The starting design is an antibody Fv modelled against a MarR family winged helix-turn-helix transcriptional regulator from Micrococcaceae.

Starting design: VH: EVQLLESGGGLVQPGGSLRLSCAASGFDFKGNLLSWVRQAPGKGLEWVSAIFPGISFTYYADSVKGRFTISRDNSKNTLYLQMNSLRAEDTAVYYCAKDRYKSKDRYFWGQGTLVTVSS VL: DIVMTQSPDSLAVSLGERATINCKSSQSLEEDFKGINDLAWYQQKPGQPPKLLIYWASTRASGVPDRFSGSGSGTDFTLTISSLQAEDVAVYYCQQIYTLKKTFGQGTKVEIK

Target: MATPQDRQLVDQWRGIQSTYFRTAAAIDRALESKFSIGLTEFEILDLVAESTDAACRMKQLGERTPMTQSAMSKVVDRLDKAGLISRQSCEDDRRSLFLELTDAGRALHREAAIEHRALLRENLGND

This is the structural model for those sequences.
């Protein structure tokens, strides 16, 4: 049987989950409506936009996101096809990918980030 | 060699419609953001519309939103601009342009096609 | 929309002298982290489409002579032609490439004095 302390921990965990899923759903809907990209695509764009390194960033990107390498590769492929990022393999390490935003990717990310941060303030700033 | 060739311009009465085409070659057409820019006679440049590759995202200047529709046919390497409810102020040379995709690519512009809207 | 304002509207300069064109944006065009300014300069000669001269405020496009240079950041930008040549007679436009709606300045006509 769960102790009173265990019940309190479960309630806290469920509160965290509720806040996350509500916030993520709100952002995903807004980004899809306004920019035809989802939250997952935006989060990858956001991480690439923050990157200061110039070479072979796929492994480093994977360390900064909870996504699997396979899931991240699929998102990167969709962004490449959409003309928002470009990728090419490194000559020195063929398992490493170099990622950069295109000019269009930077412009779309910049406008989408305004919406993203506004929704974060709305959903997380209530505390 | 990048080439962009606009066509379909002409004389049309106010309230009429016209469809512009831009035939493209020398680059990966379906992977590029494409746009229309216009220039009224003796005036400056005005961005009109653009279409993203690979997603269903298009966007327009306020002056043409609801009247103009940008589209592309990747099988024919052709960009289109459907212009409806034309007004005298839409009179301009219309340029097709490709946006820079990678840091090495450059913006390219076609030679333009003239649209004249008058009675 | 970001409004782009050029000055002067027209400019007459002697051959071999410096021409300076200013462009001001209604908001900053600077990236948050990399210091890139999302501004381009175009040259348009009579009867021709525009030709890209400068992108990212100061990077010269391929094939553009060294006498063309761009500078500035944030909201204030300058195109300089260090020694005006006869073939530089044209209208020059700045363009912000910061937002999806890539607006232009009104243009500056450069003539030989």
């Amino acid at each position: 049987m769960a102790t009173p302390q265990d019940r309190q921990l479960v309630d806290q965990w469920r509160g965290i989950q509720s806040t996350y899923f509500r916030t993520a759903a709100a952002i995903d809907r807004a980004l899809e409506s306004k920019f035809s990209i989802g939250l997952t695509e935006f989060e990858i764009l956001d991480l690439v936009a923050e990157s200061t390194d110039a070479a072979c960033r796929m492994k480093q990107l994977g360390e900064r996101t909870p996504m699997t390498q396979s899931a991240m590769s699929k998102v990167v492929d969709r962004l490449d096809k959409a003309g928002l990022i470009s990728r090419q393999s490194c000559e020195d390490d063929r398992r490493s990918l170099f990622l950069e935003l295109t000019d269009a990717g930077r412009a779309l990310h910049r406008e989408a980030a305004i919406e993203h941060r506004a929704l974060l303030r709305e959903n997380l700033g209530n505390d | 060699e990048v080439q962009l060739l606009e066509s379909g311009g002409g004389l049309v009465q106010p309230g009429g419609s016209l469809r512009l085409s831009c035939a493209a070659s020398g680059f990966d057409f379906k992977g590029n953001l494409l746009s229309w820019v216009r220039q009224a006679p003796g005036k400056g440049l005005e961005w009109v519309s653009a279409i993203f590759p690979g997603i269903s995202f298009t966007y327009y200047a306020d002056s043409v939103k609801g009247r103009f529709t940008i589209s592309r046919d990747n099988s024919k390497n052709t960009l289109y601009l459907q212009m409806n409810s034309l007004r005298a102020e839409d009179t301009a040379v219309y340029y097709c342009a490709k946006d820079r995709y990678k840091s090495k690519d450059r913006y390219f512009w076609g030679q333009g096609t003239l649209v004249t809207v008058s009675s | 929309d970001i409004v782009m304002t050029q000055s002067p509207d027209s400019l007459a300069v002697s051959l071999g002298e410096r021409a300076t064109i200013n462009c001001k944006s209604s908001q900053s065009l600077e990236e948050d982290f990399k210091g890139i300014n999302d501004l381009a300069w175009y040259q348009q000669k009579p009867g021709q489409p525009p030709k890209l001269l400068i992108y990212w405020a100061s990077t010269r496009a391929s094939g553009v002579p060294d006498r063309f240079s761009g500078s500035g950041s944030g909201t204030d930008f300058t195109l300089t032609i260090s020694s005006l040549q006869a073939e530089d007679v044209a209208v020059y436009y700045c363009q912000q490439i910061y937002t999806l709606k890539k607006t232009f300045g009104q243009g500056t006509k450069v003539e030989i004095k």

Every structure and binding outcome here is computed, not measured. Antibody residues are labelled heavy or light and numbered sequentially along each chain.

Heavy Phe52, Pro53 and Phe57, in CDR-H2, cover a largely nonpolar target patch that includes Phe35, Ala82, Leu84 and Leu108. In CDR-H3, heavy Arg100 forms a salt bridge with target Asp103. Light Glu31, Asp38 and Tyr98 gather around target Arg110. This design is the first reference, the running best on which each mutant is built and against which it is judged.

How does heavy p.Phe57Arg + p.Arg100Gly alter recognition of the target?

Predicted recognition worsens sharply. The mutant cannot be placed reliably, so only the old contacts offer clues. Heavy Arg57 brings charge to where a ring lay against target Phe35 and Leu108, while heavy Gly100 cannot pair with target Asp103. Either could be responsible.

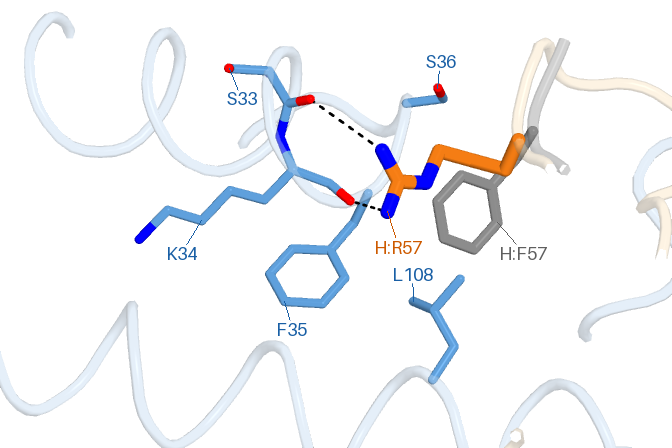
Heavy p.Phe57Arg, with the old side chain gray, the new one orange, and target residues including Lys34, Phe35 and Leu108 blue. The close-ups each come from a single predicted structure, whose polar contacts are dashed; only those that persist from model to model count as bonds in the text.

What happens to binding with heavy p.Phe52Leu + p.Lys102Arg?

Modelled binding deteriorates greatly, leaving no dependable pose. Heavy Phe52 rested on target Leu84, Ala104 and Leu108, a surface the smaller leucine may fill poorly. Arginine keeps the charge of heavy Lys102, but its broader tip might not fit beside target Ser86.

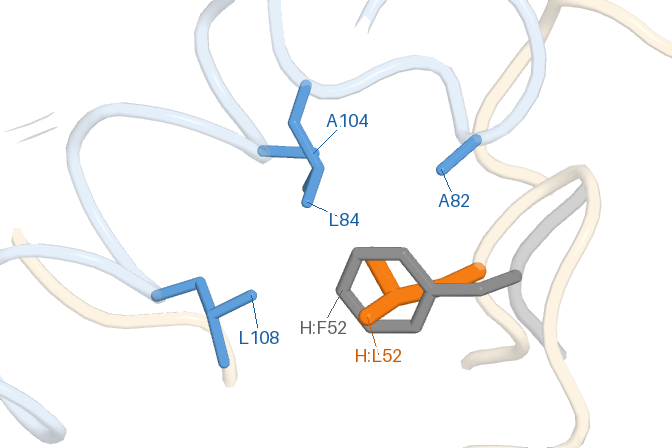
Heavy p.Phe52Leu among target Ala82, Leu84, Ala104 and Leu108.

In which direction does heavy p.Phe52Lys + p.Pro53Leu move binding?

Steeply downward, in the prediction, and the docking is uncertain. Lysine would put a charge on the nonpolar patch around target Leu84. Replacing heavy Pro53, which touched target Ala82, may also loosen the loop, since proline restrains the backbone.

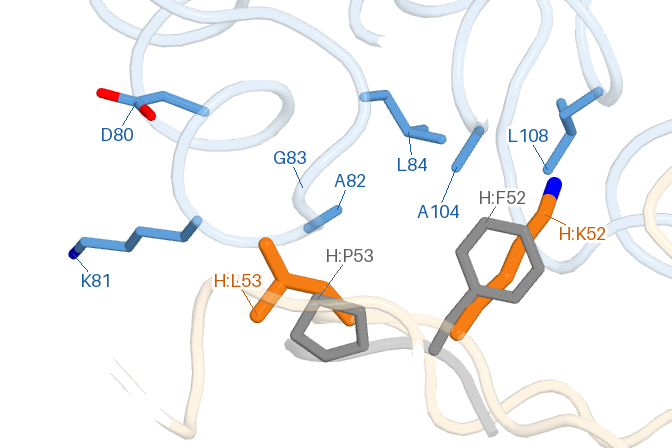
Heavy p.Phe52Lys + p.Pro53Leu, overlaid on the reference pose near target Ala82, Leu84 and Leu108.

Would heavy p.Ser56Gly + p.Arg100Tyr disrupt binding?

Yes, binding is predicted to weaken, and no clear complex emerges. Tyrosine cannot replace the salt bridge to target Asp103. Heavy Ser56 bonded to target Ser36 through its backbone, which glycine could also do, though its flexibility may make that harder.

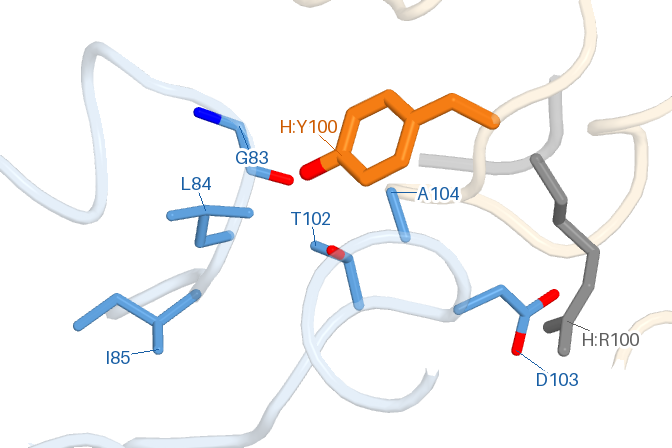
Heavy p.Arg100Tyr, superimposed on the reference pose beside target Thr102, Asp103 and Ala104.

How does heavy p.Phe57Leu + light p.Phe33Tyr change recognition?

Predicted recognition improves, and this mutant becomes the reference. Heavy Leu57 keeps target Phe35 but gives up Lys34 and Leu108. Light Tyr33 retains target Glu50 and adds Ala49. Heavy Arg100 also no longer sits near target Arg106, possibly easing repulsion. Neither mutation can be credited alone.

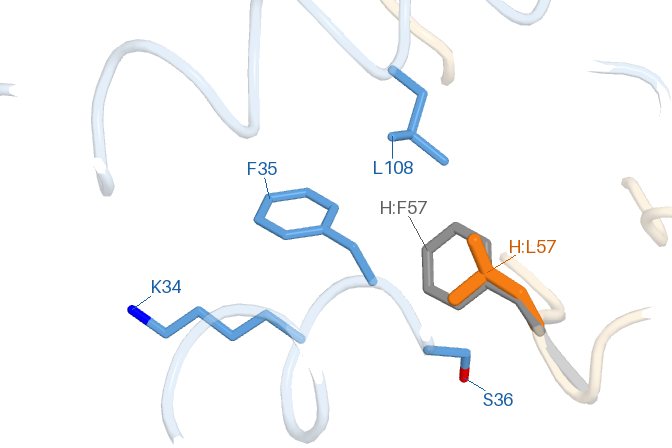
Heavy p.Phe57Leu with target Lys34, Phe35, Ser36 and Leu108.

What becomes of binding with heavy p.Lys102Gln + light p.Leu100Tyr?

It is expected to deteriorate. Light Leu100 lay against target Ala107, Leu108 and Glu111; tyrosine touches only Glu111 and loses the backbone hydrogen bond to it, suggesting the ring is too bulky. Heavy Gln102 trades target Ser86 for Gln88 and a bond to the Arg87 backbone, while heavy Ser56 releases target Ser36.

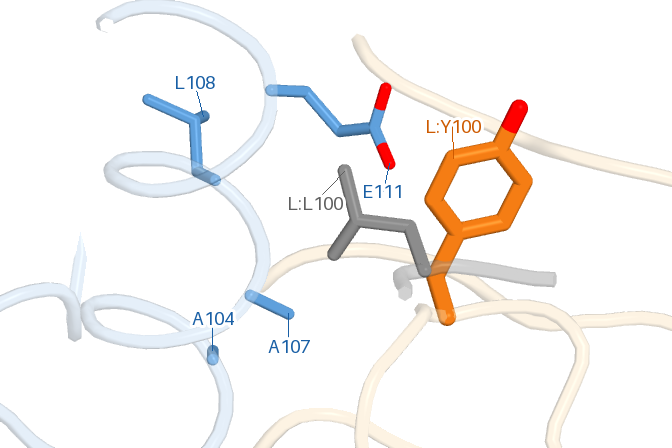
Light p.Leu100Tyr beside target Ala107, Leu108 and Glu111.

Which way does binding shift with light p.Ile36Gln + p.Tyr98Glu?

Far downward, as computed, without a trustworthy structure. Light Ile36 only grazed target Arg106, whereas light Tyr98 lay against target Arg110 and held it through a backbone hydrogen bond. Glutamate offers a complementary charge, but perhaps that cannot replace the ring's broad surface.

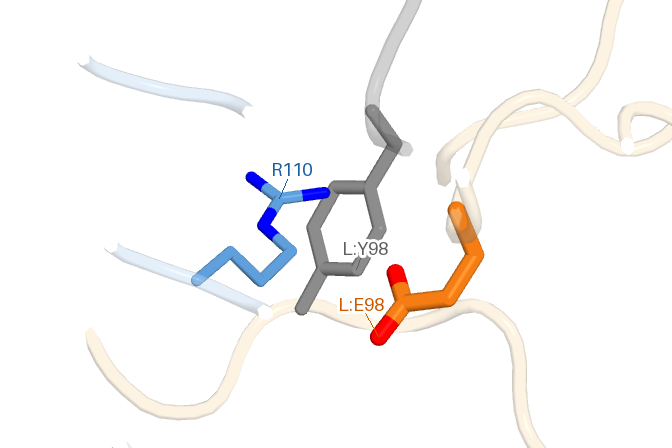
Light p.Tyr98Glu next to target Arg110.

Would heavy p.Pro53Arg + p.Arg100Thr disturb binding?

Yes, severely according to the prediction, which settles on no pose. Threonine removes the charge facing target Asp103, and a long arginine may not fit where compact heavy Pro53 met target Ala82.

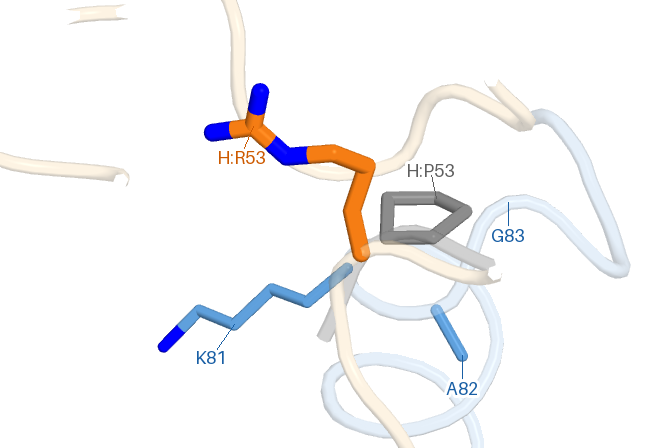
Heavy p.Pro53Arg near target Lys81, Ala82 and Gly83.

How is recognition affected by heavy p.Asp99Asn + p.Arg100Gly?

Modelled recognition worsens. Neutralising heavy Asp99 should relieve repulsion from target Asp103, but the salt bridge goes too, and both new residues merely brush that aspartate. Heavy Ser56 also loses target Ser36, and light Leu100 loses target Leu108, hinting that the change spreads across the interface.

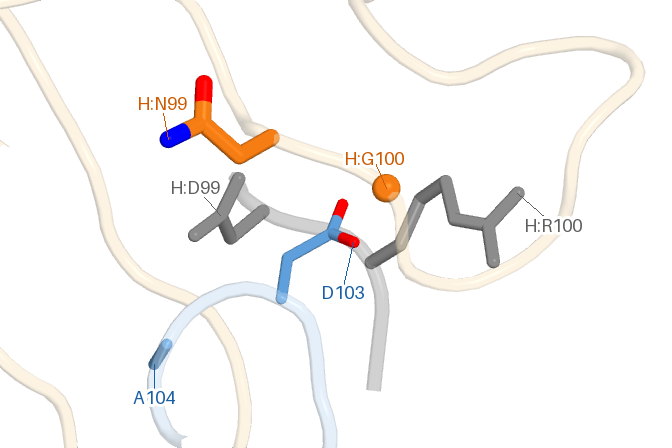
Heavy p.Asp99Asn + p.Arg100Gly with target Asp103 and Ala104.

What happens to binding when the antibody carries heavy p.Leu57Gly + p.Tyr101Asp?

Predicted binding falls a long way, and the antibody's position is unresolved. Glycine leaves no side chain to cover target Phe35. Heavy Tyr101 hydrogen-bonded to target Asp80 and touched Gly83 and Thr102; aspartate is shorter and could repel Asp80.

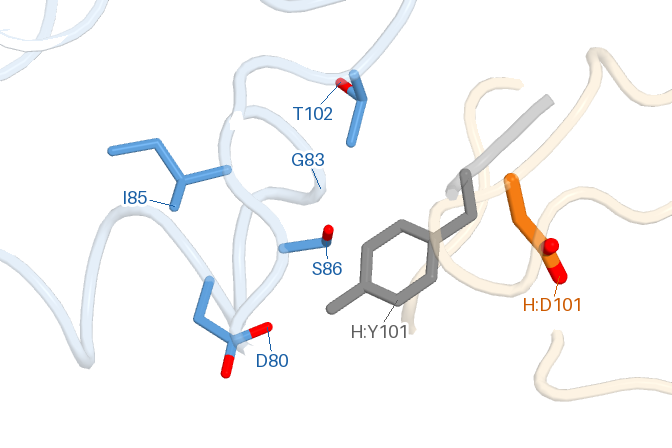
Heavy p.Tyr101Asp among target Asp80, Gly83 and Thr102.

In which direction does heavy p.Tyr107Ser + light p.Tyr33Phe take binding?

Upward, in the model, making this the reference. Heavy Ser107 forfeits tyrosine's hydrogen bond to target Asp103, while the restored light Phe33 keeps target Ala49 and Glu50. Light Ile97 now meets target Asp103, heavy Asp99 no longer crowds it, and light Ile36 reaches target Arg106. The smaller serine may permit a better fit, although light Asp38 approaches the like-charged target Asp103 and heavy Tyr101 loses its bond to target Asp80.

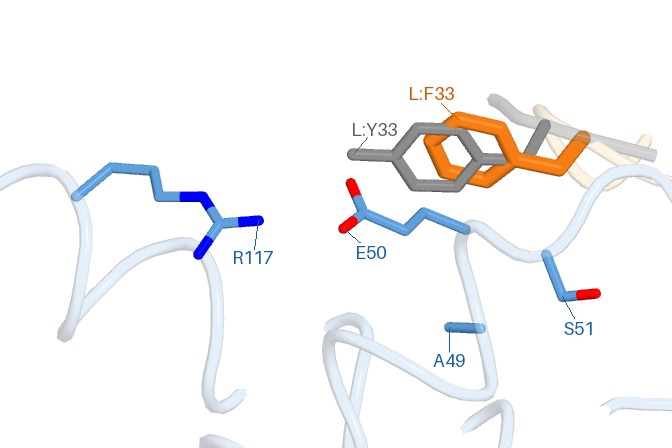
Light p.Tyr33Phe beside target Ala49, Glu50 and Ser51.

Would heavy p.Ile55Arg + p.Arg100Gly disrupt binding?

Yes, predicted binding suffers badly, and no convincing complex forms. Heavy Ile55 nestled against target Ser36 and Ala82, where a long, charged arginine may be hard to accommodate. Glycine again cannot supply the salt bridge to target Asp103.

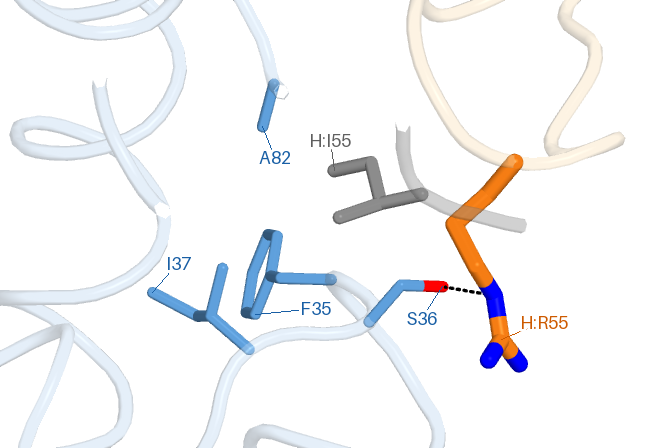
Heavy p.Ile55Arg with target Phe35, Ser36, Ile37 and Ala82.

How does heavy p.Lys104Asn + light p.Glu31Asp alter recognition?

Predicted recognition improves, and both mutations pass into the reference. Light Glu31 had come to merely skim the target; the shorter aspartate rests against target Arg106 and forms a salt bridge with Arg110. Nearby, light Phe33 gains target His109, and light Lys34 gains target Ala49 and the Val48 backbone. This suggests a better seated CDR-L1. Heavy position 104 makes no lasting contact either way, but could contribute indirectly.

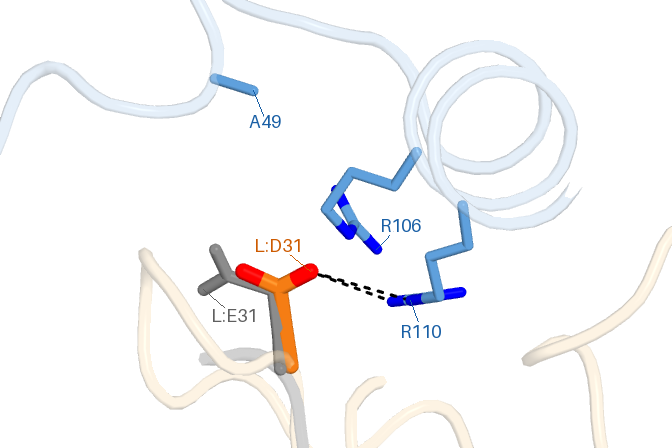
Light p.Glu31Asp near target Ala49, Arg106 and Arg110.

What happens to binding with heavy p.Tyr59Phe + p.Tyr101Leu?

It is expected to stay about level, so the reference stands. Heavy Tyr59 had only glancing contacts to lose. Heavy Leu101 keeps target Gly83 but gives up Thr102 and the hydrogen bond to Asp80, which the reference had regained. That bond therefore seems dispensable.

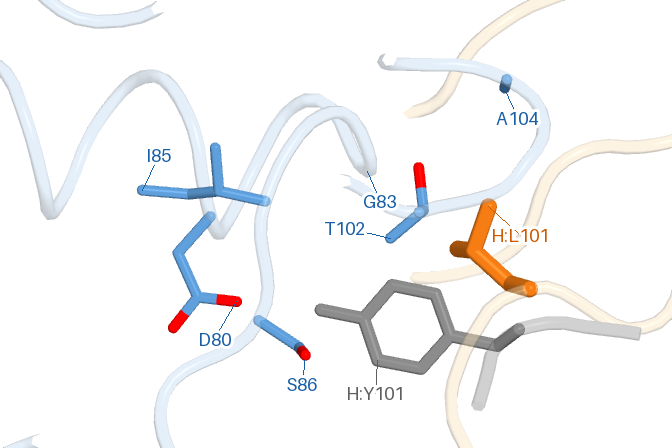
Heavy p.Tyr101Leu among target Asp80, Gly83 and Thr102.

In which direction does heavy p.Leu34Met + light p.Phe33Tyr move binding?

Neither way to any clear degree, as modelled, and the reference is kept. Heavy position 34 has no stable contact before or after. Light Tyr33 keeps target Ala49 and exchanges Glu50 and His109 for Arg106 and Leu101, bonding to the latter's backbone. Light Asp31 adds a salt bridge to target Arg106 and light Tyr98 a hydrogen bond to target Arg110, but light Lys34 lets go of target Val48, Ala49 and Ser51. Gains and losses may cancel.

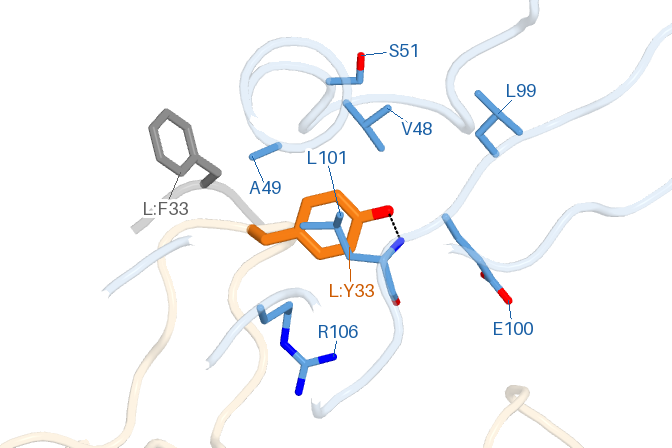
Light p.Phe33Tyr beside target Ala49, Leu101 and Arg106.

The best design overall carries heavy p.Phe57Leu + p.Lys104Asn + p.Tyr107Ser + light p.Glu31Asp. It is predicted to bind far better than the starting design, with a confidently modelled interface.

Final design: VH: EVQLLESGGGLVQPGGSLRLSCAASGFDFKGNLLSWVRQAPGKGLEWVSAIFPGISLTYYADSVKGRFTISRDNSKNTLYLQMNSLRAEDTAVYYCAKDRYKSNDRSFWGQGTLVTVSS VL: DIVMTQSPDSLAVSLGERATINCKSSQSLEDDFKGINDLAWYQQKPGQPPKLLIYWASTRASGVPDRFSGSGSGTDFTLTISSLQAEDVAVYYCQQIYTLKKTFGQGTKVEIK

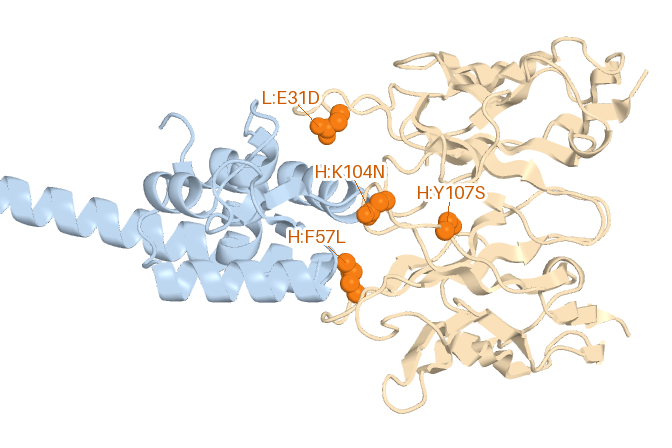
The whole final complex, with the target pale blue, the antibody pale orange, and side chains that differ from the start as orange spheres.

What does this target want from a binder?

Because the mutations came in pairs, each position's preference is an inference. The predictions favor nonpolar cover over target Phe35, Ala82 and Leu84, supplied by heavy Phe52, Pro53, Ile55 and Leu57. They also favor matched charges: heavy Arg100 against target Asp103, and light Asp31 and Asp38 against target Arg106 and Arg110. Completing the interface are the ring of light Tyr98 on target Arg110 and light Leu100 along target Ala107, Leu108 and Glu111.

Light position 33 appears to accept phenylalanine or tyrosine, heavy 101 tyrosine or leucine, and heavy 107 a small serine. The predictions argue against putting charge on the nonpolar patch, shrinking heavy Phe52, enlarging light Leu100, or placing an acid at heavy 101 or light 98. Most consistently, they favor keeping heavy Arg100, since every mutant that replaces it fares worse.